The binder covered a patch of helices and loops on a winged helix-turn-helix domain-containing protein from Actinomycetes. This surface mixed aromatic and aliphatic side chains with polar and charged ones.

Target sequence: MATTDSDDANVSRAGDGVQHEVFVLDATSGPLVFHRAAAQLTRGDREIHLTITEYRLLSALVENAGRVLSRTALLEHVWERGFFGDERIVDVHIRRLRKKLELDPSEPRTLVTVRGLGYRLDVR

Starting binder sequence: MSKKEKKKEEKKREKEYKKVGKLVKKAVKDLKKIIKKYENGENPEQMKKDLLSVGQTLAEIIINAEDINLESFEQINEAQKTIKKYL

Predicted structure:
Amino acid sequence: MATTDSDDANVSRAGDGVQHEVFVLDATSGPLVFHRAAAQLTRGDREIHLTITEYRLLSALVENAGRVLSRTALLEHVWERGFFGDERIVDVHIRRLRKKLELDPSEPRTLVTVRGLGYRLDVR
Amino acid sequence: MSKKEKKKEEKKREKEYKKVGKLVKKAVKDLKKIIKKYENGENPEQMKKDLLSVGQTLAEIIINAEDINLESFEQINEAQKTIKKYL
């Protein structure tokens, strides 16, 4: 007796109404998911705390996924126009964010450096 | 994470918030003293140097803090905006 998979109902219902607020950053590692409205990052069932700075940086990167954001653009997303100091402070916070996003922060695959230009989020 | 481990992490975070809060409050106090010291417009180049020094202190707090609560984050933002207004 042939059994038909009753899968018609499960194909097209994913993500309706929540796609822009829930972002799968890496489907292969738990998965790694950013819940923007909740300011929450999870890897599988594990909650990963984001600081306010990390949340604002990740939000900017996610909203511009696939595009390079300069250090200046990232600073403007976090501190809006008030930041003093060397823009390379972004590198410190990117490094901290990588420790939370990457399985191996020394070989980043999701949050990549584009040499001479800035940083880009590559959703996997 | 166990309930005990979550409680321990929250206590560690509260200690960091208090440490950062003291640093931010001191920087804001220094900013207010600089503005008052030069309120009559004398020594504008020295005022600029003093303001930039506070700006650098705020940037270093941001670099060195493991976490910053909303209150301190807002105080830093307001202080930086104030410094920029005088440049």
């Amino acid at each position: 007796m042939a059994t038909t998979d009753s899968d018609d109902a499960n194909v097209s219902r994913a993500g309706d109404g929540v796609q822009h607020e829930v972002f799968v950053l890496d489907a292969t590692s738990g998965p790694l998911v950013f819940h923007r409205a909740a300011a929450q990052l999870t890897r599988g069932d594990r909650e990963i705390h984001l600081t306010i700075t990390e949340y604002r940086l990740l939000s900017a990167l996610v909203e511009n996924a696939g595009r390079v954001l300069s250090r200046t653009a990232l600073l403007e997303h976090v501190w809006e126009r008030g930041f003093f100091g060397d823009e390379r402070i972004v590198d410190v916070h990117i490094r901290r964010l990588r420790k939370k996003l990457e399985l191996d922060p020394s070989e980043p695959r999701t949050l990549v450096t584009v040499r001479g230009l800035g940083y880009r989020l590559d959703v996997r | 994470m166990s309930k005990k481990e979550k409680k321990k992490e929250e206590k560690k975070r509260e200690k960091e918030y208090k440490k950062v809060g003291k640093l931010v409050k001191k920087a804001v106090k220094d900013l207010k003293k600089i503005i008052k010291k030069y309120e009559n417009g004398e020594n504008p180049e020295q005022m600029k140097k003093d303001l930039l020094s506070v700006g650098q202190t705020l940037a270093e707090i941001i670099i060195n803090a493991e976490d910053i609560n909303l209150e301190s984050f807002e105080q830093i933002n307001e202080a930086q905006k104030t410094i920029k207004k005088y440049l």

The binder met the target mainly through its second and third helices and the loop joining them. All structures and binding outcomes described here came from a model, and none was measured. Each mutant was made from the best design so far, called the current lead, and compared with it.

## Mutant 1: D67Y

The binder's loop residue Asp67 hydrogen-bonded to the target's His49 and lay against its Thr51. With tyrosine there, predicted affinity fell sharply, and the starting design remained the current lead. The model could not place the mutant with confidence. A bulky ring was probably a poor substitute for a short carboxylate beside these polar residues.

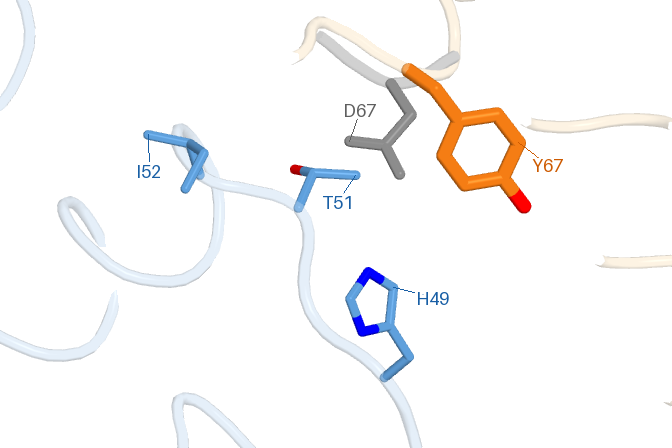
D67Y beside target His49, Thr51 and Ile52, with the old side chain in gray, the new one in orange and the target's residues in blue. Only one of the repeated predictions is pictured each time, with dashes for its possible hydrogen bonds; the description keeps to bonds found in a majority of the models.

## Mutant 2: N69Y

Asn69, in the same binder loop, only grazed the target's Ile52. The tyrosine mutant was predicted to bind worse and was dropped. It had no reliable pose, and so slight an original contact did not explain the loss. Asparagine may have helped to shape the loop.

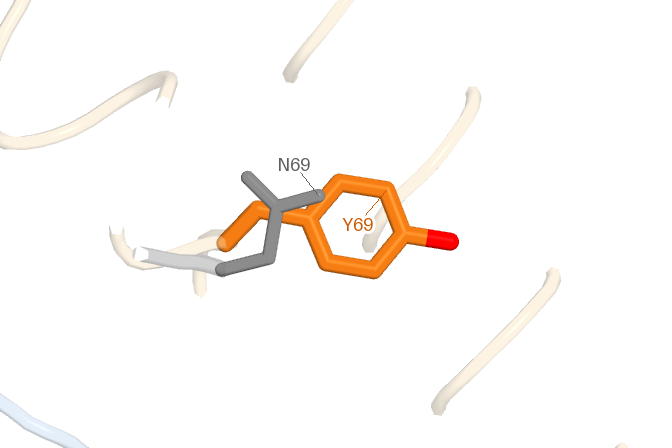
N69Y, with no target residue near enough to be drawn.

## Mutant 3: G55S

Gly55, in the binder's second helix, made only glancing contact with the target's Phe84. Serine was predicted to boost binding greatly, and this mutant became the current lead.

Ser55 rested against Phe84. Elsewhere, binder Glu60 gained a salt bridge with target Arg88 and binder Ile63 settled against that arginine, while binder Lys84 lost its hydrogen bond to the backbone of target Arg81. The small side chain plausibly filled a gap, and it may also have steadied the helix by replacing flexible glycine.

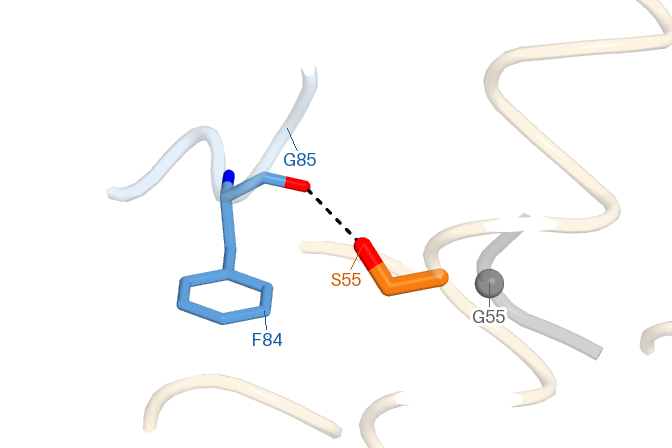
G55S with target Phe84 and Gly85.

## Mutant 4: I62D

Ile62, in the binder's second helix, lay against the target's Trp79 and Ile89. Aspartate was computed to be unfavorable and was not kept.

Asp62 still touched Ile89 and hydrogen-bonded to target Trp79 and His93. Binder Phe73 reached target Thr53 and the bond from binder Lys84 to target Arg81 returned, but binder Glu60 and Ile63 lost hold of target Arg88. In this design, the new bonds apparently did not repay those losses and the cost of partly burying a charge.

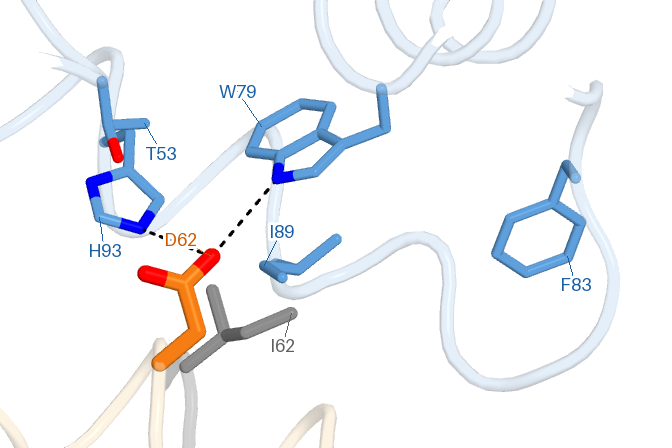
I62D among target Thr53, Trp79, Phe83, Ile89 and His93.

## Mutant 5: Q56R

Gln56, also in the binder's second helix, brushed the target's Asp86 and Arg88. Arginine left predicted affinity essentially unchanged, so the current lead stood. Arg56 found no lasting partner on the target, suggesting that this position contributed little.

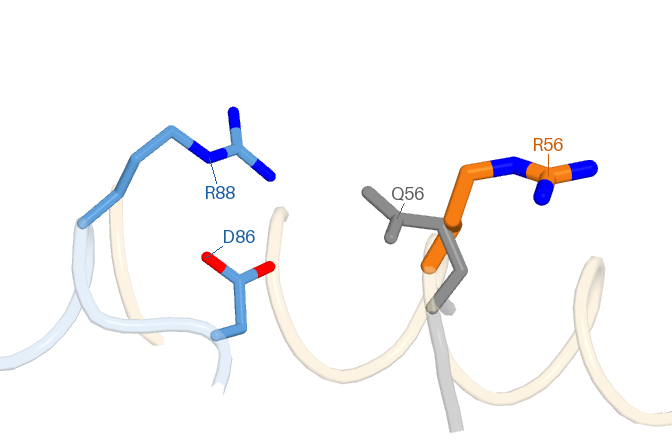
Q56R near target Asp86 and Arg88.

## Mutant 6: I83S

Ile83, in the binder's third helix, pressed against the target's Phe84. By the model, the serine mutant was much less likely to bind, and it was discarded. Ser83 made no stable contact with the target, probably being too short and polar to cover the aromatic ring.

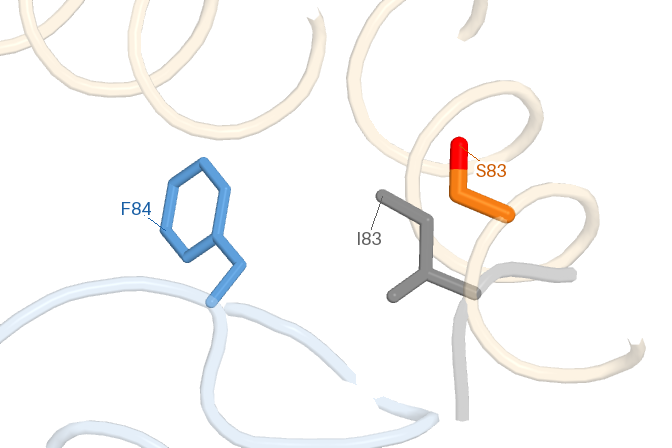
I83S beside target Phe84.

## Mutant 7: A65M and K81G

The binder's loop residue Ala65 hydrogen-bonded through its backbone to the target's Arg96, while Lys81, in the third helix, lightly touched target Glu80. Together, the changes were predicted to diminish binding severely, and neither was carried forward.

Met65 merely skimmed Arg96, and Gly81 hardly reached target Arg81. Binder Asn77 gained contact with Arg81, including a hydrogen bond to its backbone, but binder Glu60 and Ile63 let go of target Arg88. A displaced loop or a helix loosened by glycine could have been responsible, and the pairing left this open.

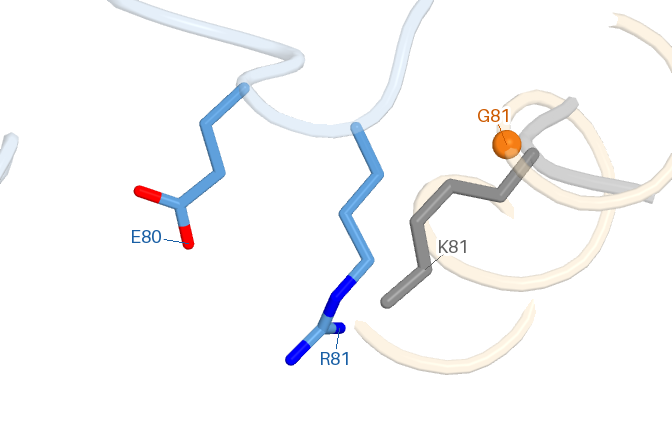
K81G near target Glu80 and Arg81.

## Mutant 8: I76L and I83W

In the binder's third helix, Ile76 leaned on the target's Trp79 and Ile83 on its Phe84. Predicted affinity fell steeply for the double mutant, which was set aside. No dependable pose emerged. Tryptophan may have crowded a space that suited isoleucine, although the different branching of Leu76 could also have mattered.

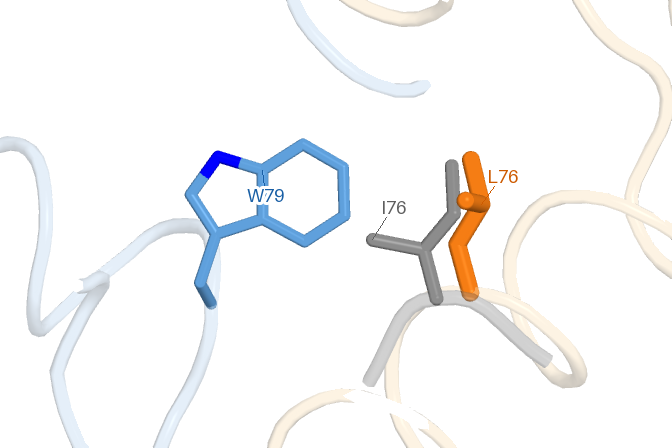
I76L beside target Trp79.

## Mutant 9: I63L and N69V

Ile63, in the binder's second helix, lay against the target's Arg88 and Ile89, and its backbone hydrogen-bonded to target Arg96. The binder's Asn69 sat at the fringe of target Ile52. This pair was computed to be highly unfavorable, leaving the current lead in place.

The model gave no trustworthy arrangement for the complex. Altered packing at position 63 and a disturbed loop at position 69 were both plausible, but their effects could not be separated.

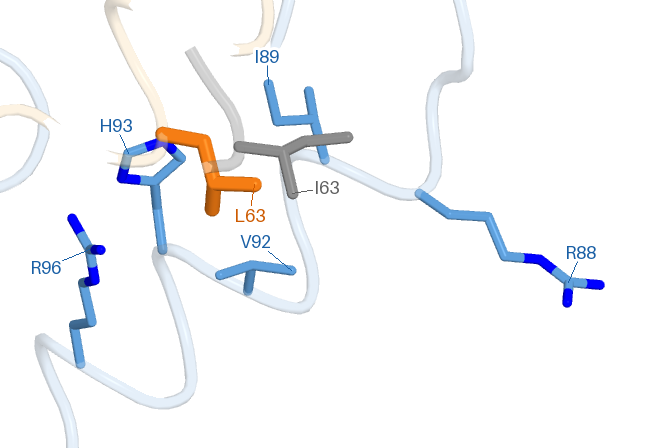
I63L with target Arg88, Ile89, Val92, His93 and Arg96.

## Mutant 10: A65F

The binder's Ala65, whose backbone bonded to target Arg96, was now changed alone. With phenylalanine, the design was predicted to bind far worse and was rejected. Its position on the target was uncertain. Taken with the methionine mutant, this suggested that a large side chain here kept the loop backbone from sitting against Arg96.

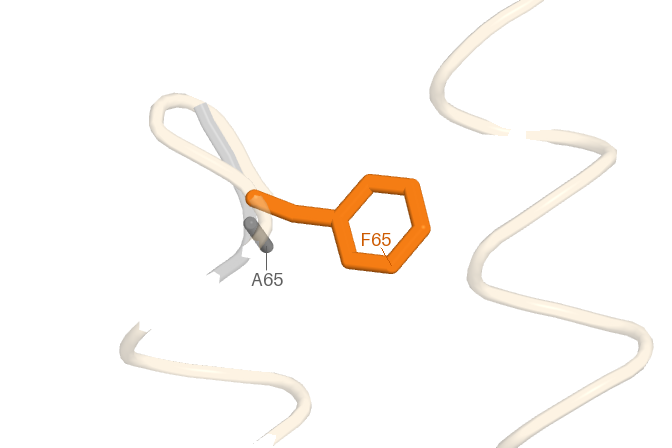
A65F, with no target residue within drawing range.

## Mutant 11: A59T and L87W

Ala59, in the binder's second helix, made faint contact with the target's Asp86 and Ile89. Leu87, the binder's last residue, lay against target Phe84. Predicted affinity rose, and the double mutant became the current lead.

Thr59 fitted against both Asp86 and Ile89, Trp87 kept the contact with Phe84, and binder Gln80 gained a hydrogen bond to the Phe84 backbone. Threonine's mixed polar and nonpolar character may have suited its neighbors, and tryptophan offered a broader face to the ring. Neither change was tested alone, so the credit belonged to the pair.

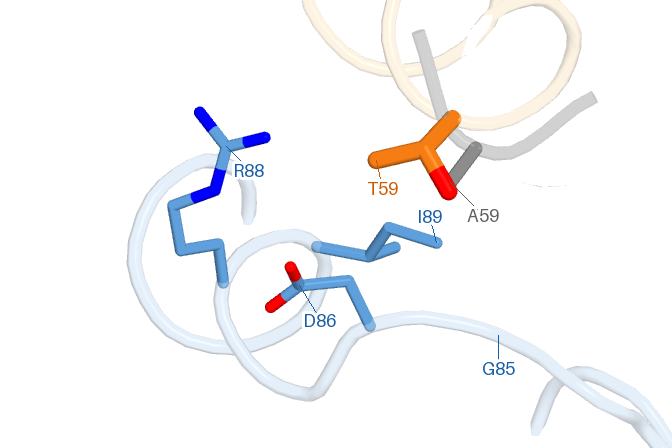
A59T with target Gly85, Asp86, Arg88 and Ile89.

## Mutant 12: I62D

Aspartate was tried again at the binder's Ile62, which still contacted target Trp79 and Ile89 in the current lead. This time the mutant was about as likely to bind, by the model, and isoleucine was retained.

Asp62 touched Ile89 and hydrogen-bonded to target His93. Contacts were lost between binder Thr59 and target Ile89, binder Ile63 and target Arg88, and binder Ile76 and target Trp79. In both attempts, aspartate seemed to trade packing for polar bonding without a net gain, and its cost depended on the surrounding design.

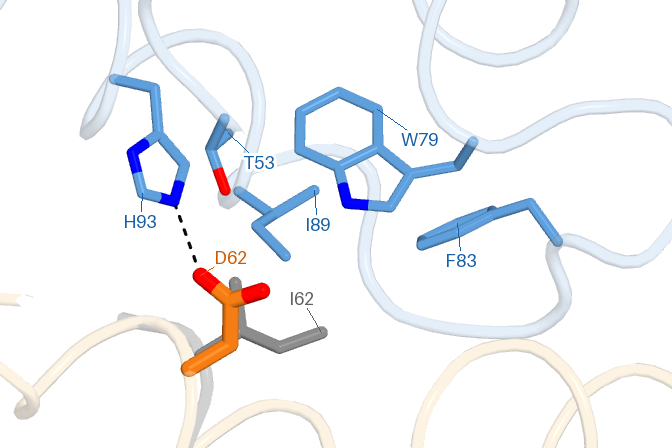
I62D in the later design, with target Thr53, Trp79, Phe83, Ile89 and His93.

## Mutant 13: K19R

Lys19, in the binder's first helix, had no persistent contact with the target. The arginine mutant was predicted to bind better and took over as the current lead. Arg19 also stayed clear of the target, so the contacts did not explain the gain.

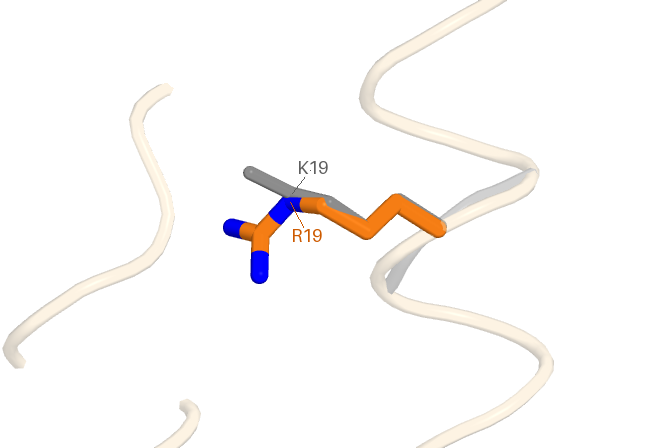
K19R, with no target residue close enough to appear.

## Mutant 14: F73L

Phe73, in the binder's third helix, nestled among the target's Ile52, Arg56, Val78 and Trp79. Leucine was predicted to diminish binding markedly and was not adopted.

Leu73 reached only Ile52. Binder Ile76 lost target Trp79 and Phe83, and binder Lys81 lost target Gly82, although binder Ile62 picked up Phe83. The aromatic ring probably spanned a pocket that leucine could not fill, helping to seat the rest of the helix.

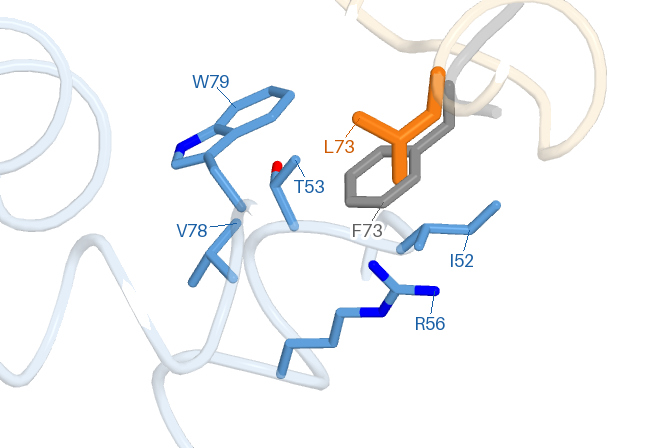
F73L among target Ile52, Thr53, Arg56, Val78 and Trp79.

## Mutant 15: E66K

The binder's loop residue Glu66 just brushed the target's Thr51 and Arg96. Reversing its charge was computed to be strongly unfavorable, and glutamate stayed.

Lys66 touched the same residues just as lightly. Binder Ile62 gained target Phe83, but binder Ile63, Ile76 and Gln80 lost contact with target Val92, Phe83 and Phe84, respectively. Repulsion from Arg96 may have shifted the binder, suggesting that charge could matter even without close contact.

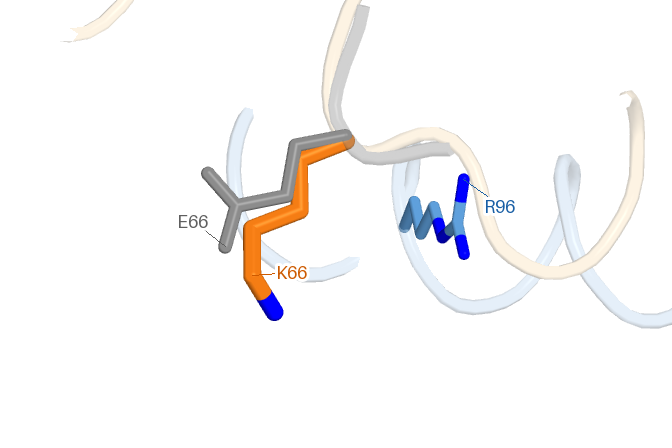
E66K near target Arg96.

## Mutant 16: S72T

Ser72, in the binder's third helix, did not consistently touch the target. Predicted affinity held steady with threonine, and the current lead was kept. Thr72 likewise stayed off the interface, where an extra methyl group presumably made little difference.

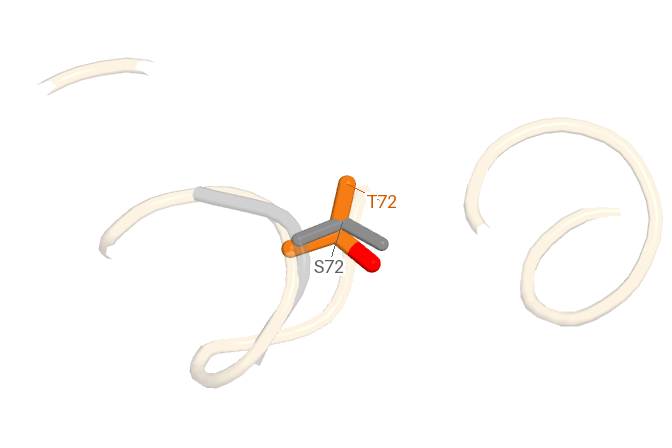
S72T, with no target residue nearby to draw.

## What the target wants from a binder

The best design was mutant 13, carrying K19R, G55S, A59T and L87W. It was predicted to bind far better than the starting design, with a confidently modelled interface.

Final binder sequence: MSKKEKKKEEKKREKEYKRVGKLVKKAVKDLKKIIKKYENGENPEQMKKDLLSVSQTLTEIIINAEDINLESFEQINEAQKTIKKYW

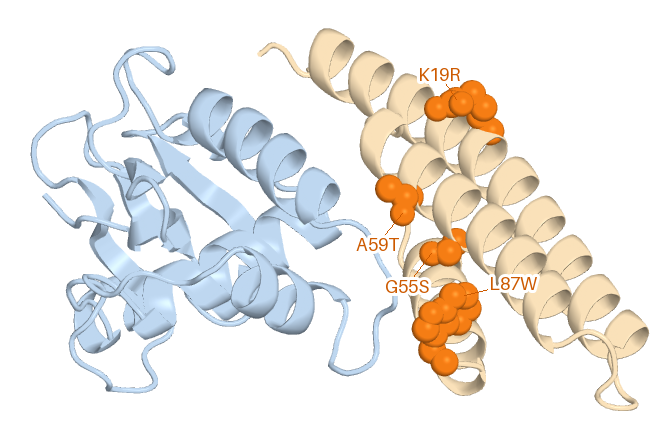
The final complex, with the target in pale blue, the binder in pale orange and the side chains that differ from the start as orange spheres.

The predictions favored close, largely nonpolar cover for the target's aromatic residues. Binder Phe73 filled the pocket formed by target Ile52, Arg56, Val78 and Trp79, with binder Ile62 and Ile76 also against Trp79. Target Phe84 was surrounded by binder Ser55, Gln80, Ile83, Lys84 and Trp87. The small Ser55 both touched its ring and hydrogen-bonded to its backbone. Binder Thr59, favored together with Trp87, joined Ile62 and Ile63 over target Ile89.

Around this core, the model favored acidic binder residues: Asp67 bonded to target His49 and Glu66 lay near target Arg96. Binder Glu60 also formed a salt bridge with target Arg88, though it was never varied. A small residue at binder position 65 appeared to preserve the backbone bond to Arg96. Arginine was preferred at binder position 19 for unclear reasons, while the changes tried at 56 and 72 made little difference.

The predictions argued against bulky aromatics at binder loop positions 65, 67 and 69, a positive charge at 66, and smaller side chains at 73 or 83. Aspartate at 62 was at best neutral.